The target is the TetR family transcriptional regulator C-terminal domain-containing protein from Nocardia.

Target sequence: MRERYRIGVEGFSASLRDMRDAGRLPAHVDPAAAAVTLFALADGLQSRWLIDPSFDMTAQLERYRGNLIR

Starting antibody Fv, numbered sequentially along each chain: VH: EVQLQQSGAELVRPGASVKLSCKASGYTFTGNYMHWVKQTPVHGLEWIGAINPYDGYTVYNQKFKGKATLTADISSTTAYMELRSLTSEDSAVYFCISFDDDGDREYWGQGTTLTVSS VL: DIVMTQSPSSLAVSAGEKVTLSCKSSQSLFLSFFDINALAWYQQKPGLSPTLLIYWASTRASGVPDRFTGSGSGTDFTLTITSVQAEDLAVYYCKQEQGRSTFGGGTKLEIK

Structure prediction before any mutation:
């Protein structure tokens, strides 16, 4: 298991828990699940980028992340 | 149109408990947290806590743990705050707050005045 | 707890003047994963419930006039009102949203 992946997921999950405790998270969003989903999305987008390097994976990641807080 | 309709003014004695209500309409009640805020002339605005009506998750300001209990009833789209062991320090206006479905606007209830008097 | 300190506690200005209100936090409100500062400004007119003016330090809430500008980052934040109007008579509060929220003590703005 790569330690940097695990640290990144936990860091984002912790940030989402802070937003939950501020009441700025959509009610249905689970912090741990959303963090895992973001990193899974990044992996999938990277695979797409390898096929088509003109694909803007950063924009897709930023859009998903931006929709996670109110 | 989002509306948060709070229960009417309360006059209660020290040592009693009171349960304030906040009836929500115009948005998906289980889609957003419901917040509660206390306002007094001395302390201004103080955040009490919030409840996720979807799963019942609650978070409290440490100052209000043991004083306030937040609950929500999905079937009536109503959030409740119970305040226990009332003292004159609990005399305040209490607001409930939530967001629209987009999360772009905050909506505040009209406030409930609680007076704790012997 | 994150302590929020507002200054001045009150001020009075003539209509058309520019005012600058200060809000300082006891720790950074920068959320690196979102590239935002978790700071909001509220306006409470006499006898009314508070309303949201600014969120994420600098984003105007819907319907808020352009004369209200939020700025700052980290621990130091400013609400600026250009060309103050009579209807801006209110108490202005900042609130940190980096977790369990806390409000500042408020700044009372009077128009004279």
């Amino acid at each position: 298991m790569r330690e940097r992946y695990r640290i990144g997921v936990e860091g984002f999950s912790a940030s989402l828990r802070d937003m939950r405790d501020a009441g700025r998270l959509p009610a249905h969003v689970d912090p741990a699940a959303a963090a895992v989903t973001l990193f899974a999305l990044a992996d999938g987008l990277q695979s797409r980028w390898l096929i088509d390097p003109s694909f803007d994976m950063t924009a897709q990641l930023e859009r998903y992340r931006g929709n996670l807080i109110r | 149109e989002v509306q948060l309709q709070q229960s009417g003014a309360e006059l209660v004695r020290p040592g009693a408990s009171v349960k304030l209500s906040c009836k929500a309409s115009g948005y998906t009640f289980t889609g957003n947290y419901m917040h509660w805020v206390k306002q007094t002339p001395v302390h201004g605005l103080e955040w009490i806590g919030a409840i996720n009506p979807y799963d019942g998750y609650t978070v409290y300001n440490q100052k209000f743990k043991g004083k306030a209990t937040l609950t929500a009833d999905i079937s009536s789209t109503t959030a409740y705050m119970e305040l226990r062991s009332l003292t004159s320090e609990d005399s305040a206006v209490y607001f409930c707050i939530s967001f629209d479905d987009d999360g772009d606007r905050e909506y505040w209830g009209q406030g409930t005045t609680l007076t704790v008097s012997s | 707890d994150i302590v929020m300190t507002q200054s001045p506690s009150s001020l009075a200005v003539s209509a058309g003047e520019k005012v600058t209100l200060s809000c300082k936090s006891s720790q950074s409100l920068f959320l690196s994963f979102f590239d935002i500062n978790a700071l909001a400004w509220y306006q409470q007119k006499p006898g009314l419930s508070p309303t949201l003016l600014i969120y994420w330090a600098s984003t105007r809430a819907s319907g808020v006039p352009d004369r209200f500008t939020g700025s700052g980052s980290g621990t130091d934040f400013t609400l600026t009102i250009t060309s103050v109007q009579a209807e801006d008579l209110a108490v202005y509060y900042c609130k940190q949203e980096q977790g369990r929220s806390t409000f500042g003590g408020g700044t009372k703005l009077e128009i004279k």

All structures and binding outcomes described here are predictions from modeled complexes, not measurements.

## Variant 1: the two CDR3 loops

Heavy-chain Phe99Gly with light-chain Ser101Leu produced far looser predicted binding than the parent, here the starting design. Phe99 had rested against target Arg24, while Ser101 only grazed target Ala22. The variant could not be placed reliably on the target. Glycine removes the side chain and loosens the backbone, a plausible cost, but the larger leucine may also have contributed.

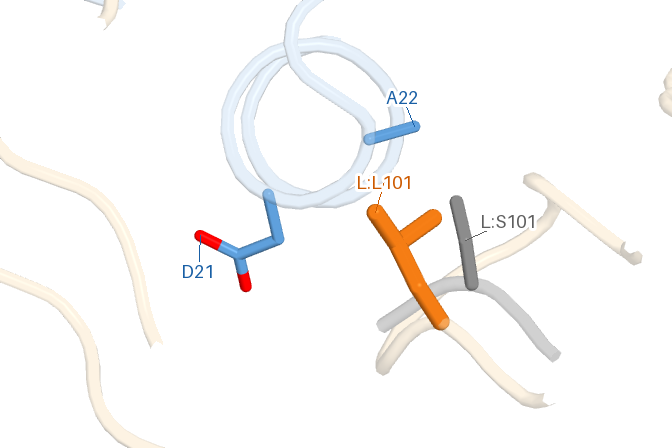
Light-chain Ser101Leu is shown near target Asp21 and Ala22, with the old side chain gray, the new one orange and target residues blue. Throughout, dashed lines are the polar contacts of just the one model drawn; the description keeps to bonds found in a majority of the models.

## Variant 2: CDR-H2 and two light-chain loops

After heavy-chain Tyr57Gln and light-chain Phe33Leu/Glu97Ile/Ser101Thr, the binder was predicted to hold the target far more loosely than the parent did. Tyr57 had hydrogen-bonded to target Arg20 and Asp21, Phe33 had covered target Gly11, Phe12 and Ser15, and Glu97 had formed a salt bridge with target Arg24. No dependable complex emerged. Isoleucine cannot pair with arginine's charge, which makes Glu97Ile a suspect, though it was not tested alone.

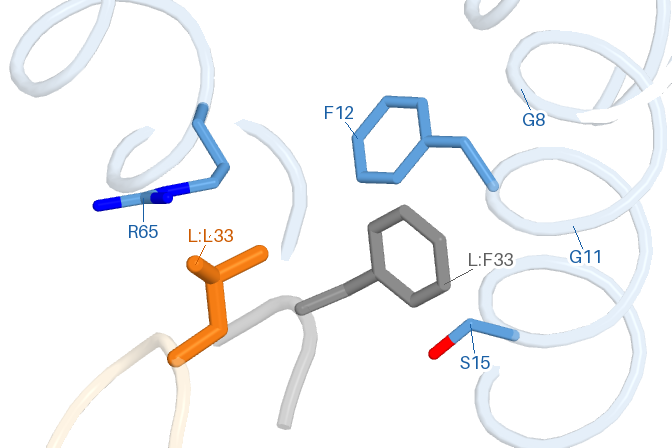
Light-chain Phe33Leu is overlaid on the parent's pose beside target Gly11, Phe12, Ser15 and Arg65.

## Variant 3: heavy-chain position 52

When heavy-chain Asn52Met was introduced, the predicted verdict for binding was severe impairment. Asn52 had lain against target Ala27 and hydrogen-bonded to its backbone. The variant's pose was uncertain, but methionine is longer and cannot donate a side-chain hydrogen bond, so this site probably suits a compact polar residue.

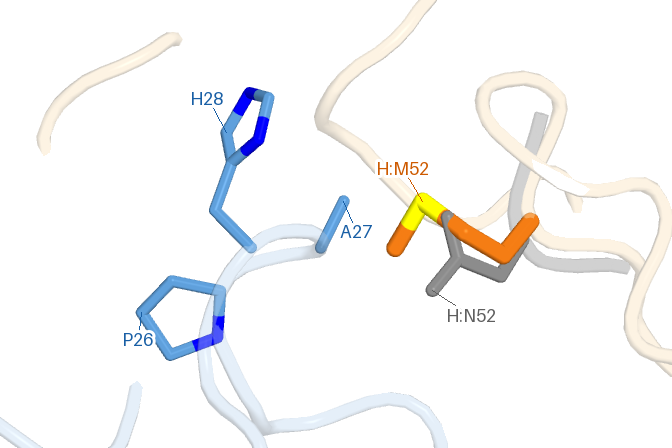
Heavy-chain Asn52Met is overlaid on the parent's pose near target Pro26, Ala27 and His28.

## Variant 4: heavy-chain position 99

Compared with the parent, heavy-chain Phe99Ile produced tighter predicted binding. Both side chains packed against target Arg24 from CDR-H3, and heavy-chain Tyr54 gained contact with target Ala27. A smaller, branched hydrophobic group may fit the arginine's aliphatic stem better than a ring does. This variant became the parent.

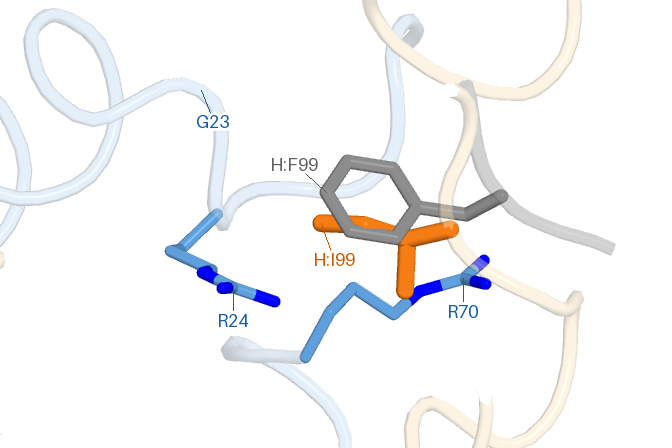
Heavy-chain Phe99Ile is shown with target Gly23, Arg24 and Arg70.

## Variant 5: four loops at once

After heavy-chain His35Leu/Tyr54Arg and light-chain Phe33Asp/Gln98Arg, the binder was expected to grip the target more tightly than the parent did. In the light chain, Gln98 had scarcely reached target Met19, whereas Arg98 formed a salt bridge with target Asp18. Asp33 gave up target Gly11, kept the position's other contacts and added a hydrogen bond to target Ser15.

In the heavy chain, Arg54 lay against target Ala27 and His28 as tyrosine had, and Leu35 touched target Gly23 more lightly than histidine. Heavy-chain Tyr33 gained packing with target Leu25 and Ala27, and the heavy-chain Gly103 backbone bonded to target Arg24. The new polar pairings may explain the gain, although no single substitution can be credited. All four were carried forward.

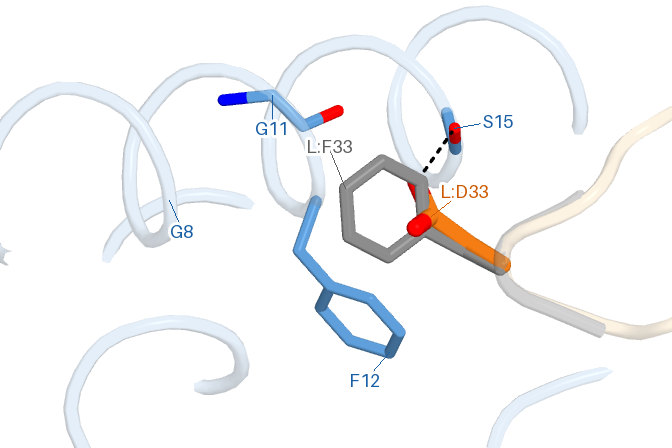
Light-chain Phe33Asp is shown with target Gly8, Gly11, Phe12 and Ser15.

## Variant 6: light-chain position 98

With light-chain Arg98Pro, the computed verdict was a large loss of binding. Proline packed against target Asp18 and Met19 but could not keep the Asp18 salt bridge. Contact with Met19 passed from light-chain Leu31 to Phe34, and heavy-chain Asp101 and light-chain Trp56 lost hydrogen bonds to target Arg70. The charge pair therefore appeared valuable, although proline may also have distorted CDR-L3. Arg98 was retained.

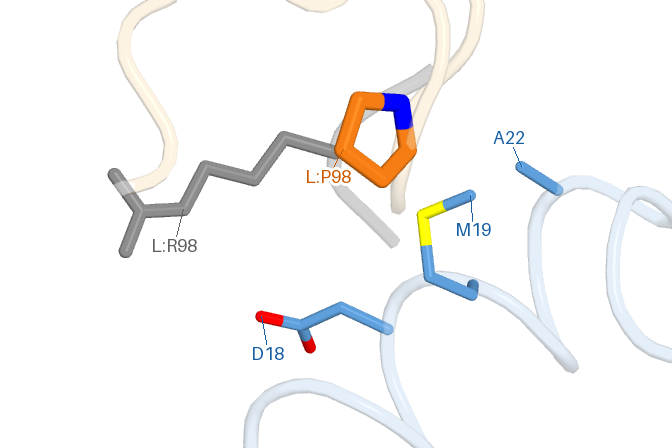
Light-chain Arg98Pro is shown with target Asp18, Met19 and Ala22.

## Variant 7: CDR-H2, CDR-H3 and CDR-L2

Heavy-chain Arg54Asn/Tyr57Asp/Gly103Glu with light-chain Trp56Val gave looser modeled binding than the parent. Asn54 only brushed target Ala27 and His28, Asp57 lost the bonds to target Arg20 and Asp21, and Glu103 lost the backbone bond to target Arg24. Val56 no longer reached target Ile69 and Arg70. Three side chains had shrunk, and gains elsewhere, including a bond from heavy-chain Arg105 to the target Arg70 backbone, apparently did not offset the lost surface.

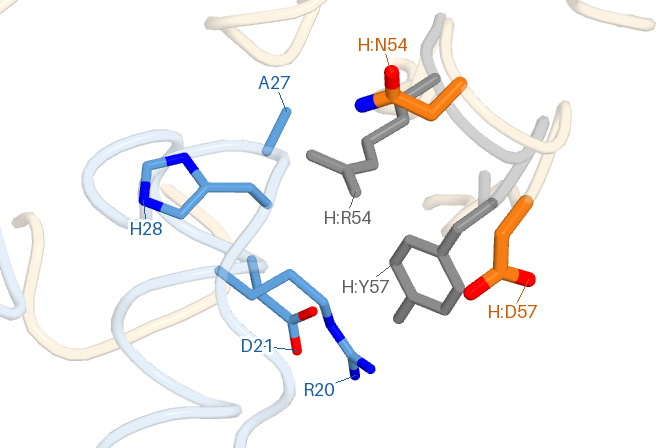
Heavy-chain Arg54Asn/Tyr57Asp is shown with target Arg20, Asp21, Ala27 and His28.

## Variant 8: three aromatics and a valine

After heavy-chain Tyr57Trp/Val59Asn and light-chain Phe34Asp/Trp56Tyr, the binder's predicted hold was far weaker than the parent's. No trustworthy pose was obtained. In the parent, Tyr57 and Val59 had met target Asp21, Trp56 had covered target Ile69 and Arg70, and Phe34 had nestled among target Phe12, Ser15, Leu16, Arg65 and Ile69. A carboxylate in that largely hydrophobic patch was probably costly, but its effect cannot be separated from the rest.

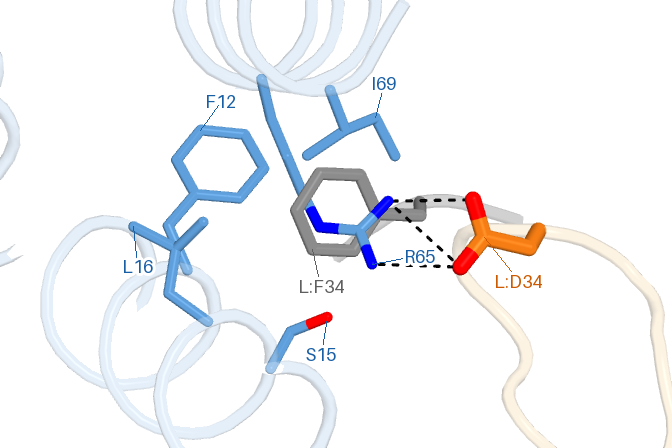
Light-chain Phe34Asp is shown with target Phe12, Ser15, Leu16, Arg65 and Ile69.

## Variant 9: heavy-chain position 57

When heavy-chain Tyr57Gln was introduced alone, the prediction was essentially no change in binding. Glutamine kept none of tyrosine's contacts with target Arg20 and Asp21, and other losses included the salt bridge from heavy-chain Glu106 to target Arg24. Heavy-chain Trp47 and Leu35 picked up target Asp21 and Gly23, respectively, perhaps compensating. Tyr57 stayed in the parent, but it seemed less important than its hydrogen bonds implied.

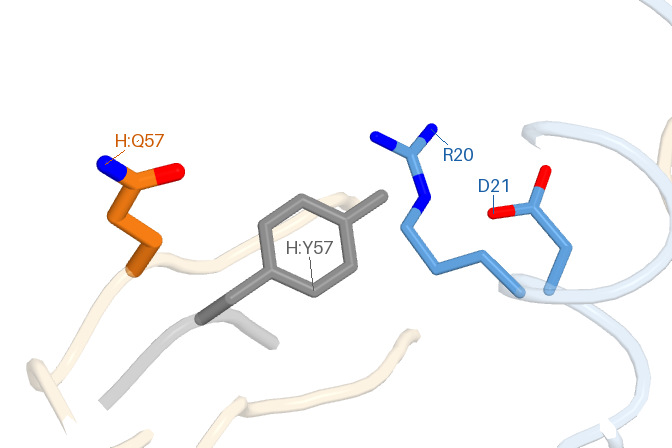
Heavy-chain Tyr57Gln is shown with target Arg20 and Asp21.

## Variant 10: around target Arg24

Relative to the parent, heavy-chain Gly103Asn with light-chain Glu97Asp produced tighter computed binding. Asp97 preserved the salt bridge with target Arg24 and added packing against that residue and target Ala22, suggesting that the shorter acid fitted more snugly. Asn103 lost glycine's backbone bond to Arg24 and found no lasting partner.

Contacts also shifted around target Arg70. Heavy-chain Ile99 and Asp101 now packed against it and heavy-chain Arg105 bonded to its backbone, while Asp101 and light-chain Trp56 lost their polar links to it. Either substitution could have driven the gain, and both passed into the new parent.

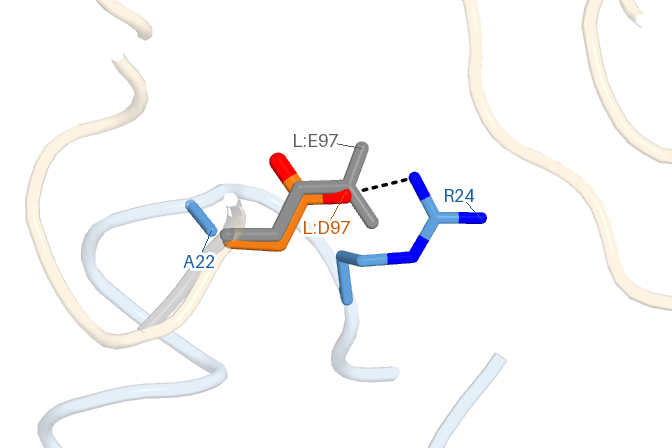
Light-chain Glu97Asp is shown with target Ala22 and Arg24.

## Variant 11: heavy-chain position 31

After heavy-chain Gly31Ser, the binder was predicted to hold on about as tightly as the parent did. This CDR-H1 position bonded to target Ala27 and Arg70 through its backbone both before and after, which probably explains why a small side chain made little difference. The parent kept glycine.

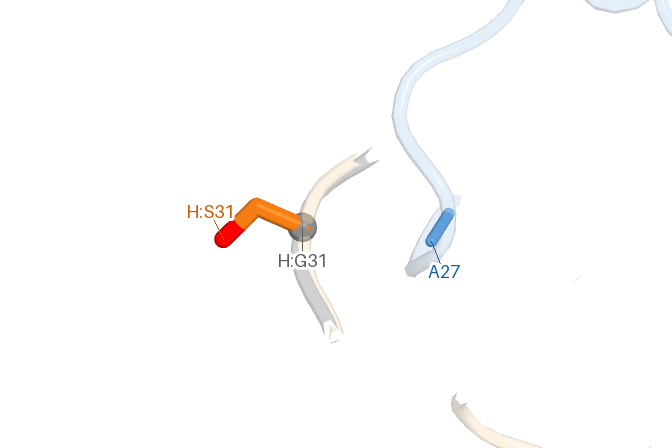
Heavy-chain Gly31Ser is shown beside target Ala27.

## Variant 12: neighbors in CDR-H3

With heavy-chain Ile99Gln/Asp100Trp, the modeled verdict for binding was impairment. Gln99 still lay against target Arg24 and Arg70 and added a hydrogen bond to Arg24, but lost its backbone bond to Arg70. Heavy-chain Asp101 and Arg105 also let go of Arg70, which Trp100, like the aspartate before it, only skimmed. The new bond apparently did not make up for the disturbance around Arg70.

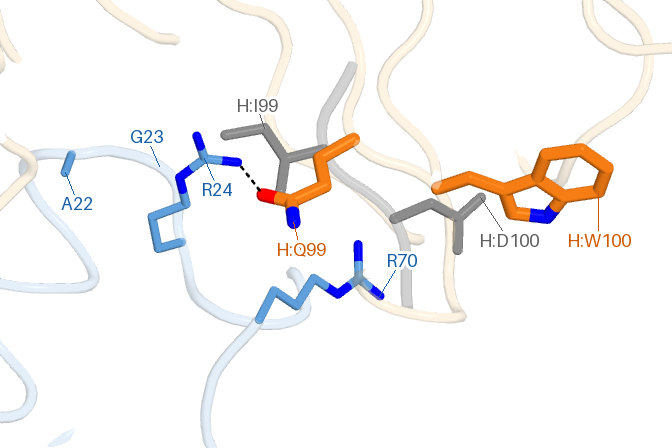
Heavy-chain Ile99Gln/Asp100Trp is shown with target Ala22, Gly23, Arg24 and Arg70.

## Variant 13: prolines and charge changes

Heavy-chain Arg54Glu/Ile99Pro/Asp100Pro with light-chain Asp33His produced looser predicted binding than the parent. His33 kept aspartate's contacts and added target Gly11. Glu54, however, barely reached target Ala27 and His28, and Pro99 gave up isoleucine's packing against target Arg24 and Arg70. Heavy-chain Gly31, Asp101 and Arg105 also lost Arg70. Consecutive prolines restrict the backbone and lack amide hydrogens, so they may have reshaped CDR-H3.

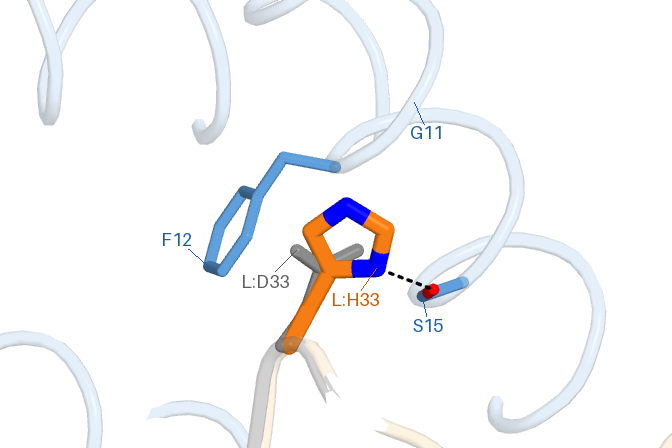
Light-chain Asp33His is shown with target Gly11, Phe12 and Ser15.

## Variant 14: CDR-H1 and CDR-H3

After heavy-chain Thr30Phe/Asn32Tyr/Ile99Asp/Arg105Tyr, the binder was expected to hold the target more loosely than the parent did. Asp99 formed a salt bridge with target Arg24, but light-chain Asp97 lost its own, suggesting that the acids competed for one partner. Isoleucine's packing disappeared, as did hydrogen bonds to target Arg70 from heavy-chain positions 31, 32, 99 and 105. Tyr32 leaned on Arg70 instead, and Phe30 remained peripheral.

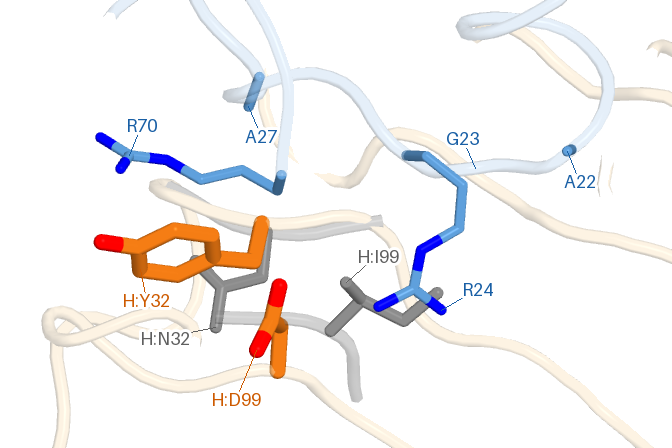
Heavy-chain Asn32Tyr/Ile99Asp is shown with target Ala22, Gly23, Arg24, Ala27 and Arg70.

## Variant 15: CDR-L1

When light-chain Phe34Ile/Ala38Ser was introduced, the predicted verdict was weaker binding. Ile34 retained target Phe12, Ser15 and Ile69 and gained target Met19, but lost target Leu16 and traded packing against target Arg65 for a backbone hydrogen bond. Ser38, like alanine, hardly met Met19. Across the interface, heavy-chain Gly31, Asn32 and Ile99 lost hydrogen bonds to target Arg70, while heavy-chain Asp102 gained a salt bridge to it. The aromatic ring may fill the patch better than isoleucine, though the serine could share responsibility.

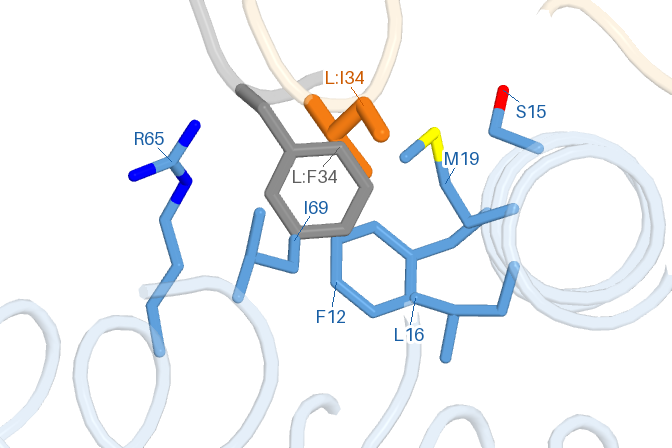
Light-chain Phe34Ile is shown with target Phe12, Ser15, Leu16, Met19, Arg65 and Ile69.

## The resulting design

Variant 10 was the best overall, with far better predicted binding than the starting design. It carried heavy-chain His35Leu/Tyr54Arg/Phe99Ile/Gly103Asn and light-chain Phe33Asp/Glu97Asp/Gln98Arg.

Final sequence: VH: EVQLQQSGAELVRPGASVKLSCKASGYTFTGNYMLWVKQTPVHGLEWIGAINPRDGYTVYNQKFKGKATLTADISSTTAYMELRSLTSEDSAVYFCISIDDDNDREYWGQGTTLTVSS VL: DIVMTQSPSSLAVSAGEKVTLSCKSSQSLFLSDFDINALAWYQQKPGLSPTLLIYWASTRASGVPDRFTGSGSGTDFTLTITSVQAEDLAVYYCKQDRGRSTFGGGTKLEIK

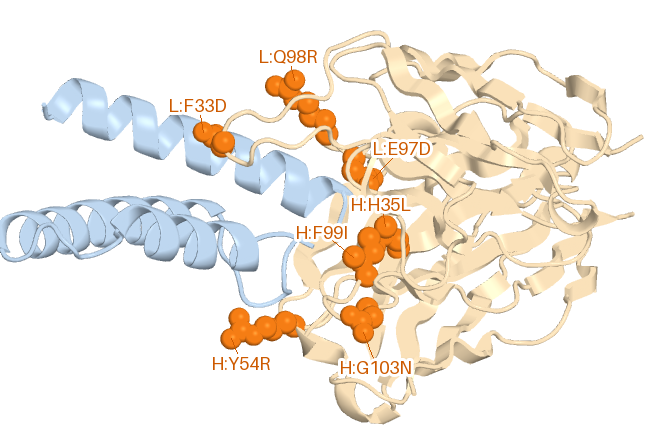
The whole final complex is shown with the target pale blue, the binder pale orange and side chains that differ from the start as orange spheres.

## What this target wants

The clearest preferences came from single substitutions. The predictions favored a compact hydrogen-bonding asparagine at heavy-chain 52 for the target Ala27 backbone, a branched hydrophobic isoleucine at heavy-chain 99 against target Arg24, and a positive arginine at light-chain 98 opposite target Asp18.

Less certainly, because these positions changed only in combination, the predictions favored a short acid at light-chain 97 for target Arg24, aromatics at light-chain 34 and 56 over the target patch around Phe12, Leu16 and Ile69, and a long side chain at heavy-chain 54 reaching target Ala27 and His28. They also tended to favor keeping CDR-H1 and CDR-H3 gathered around target Arg70. Heavy-chain 31 tolerated serine, and heavy-chain 57 tolerated glutamine.

The predictions argued most directly against methionine at heavy-chain 52 and proline at light-chain 98. Glycine, proline or polar residues at heavy-chain 99, an acid at light-chain 34 and removal of the charge at light-chain 97 appeared only in combinations with weaker predicted binding, and are also best avoided.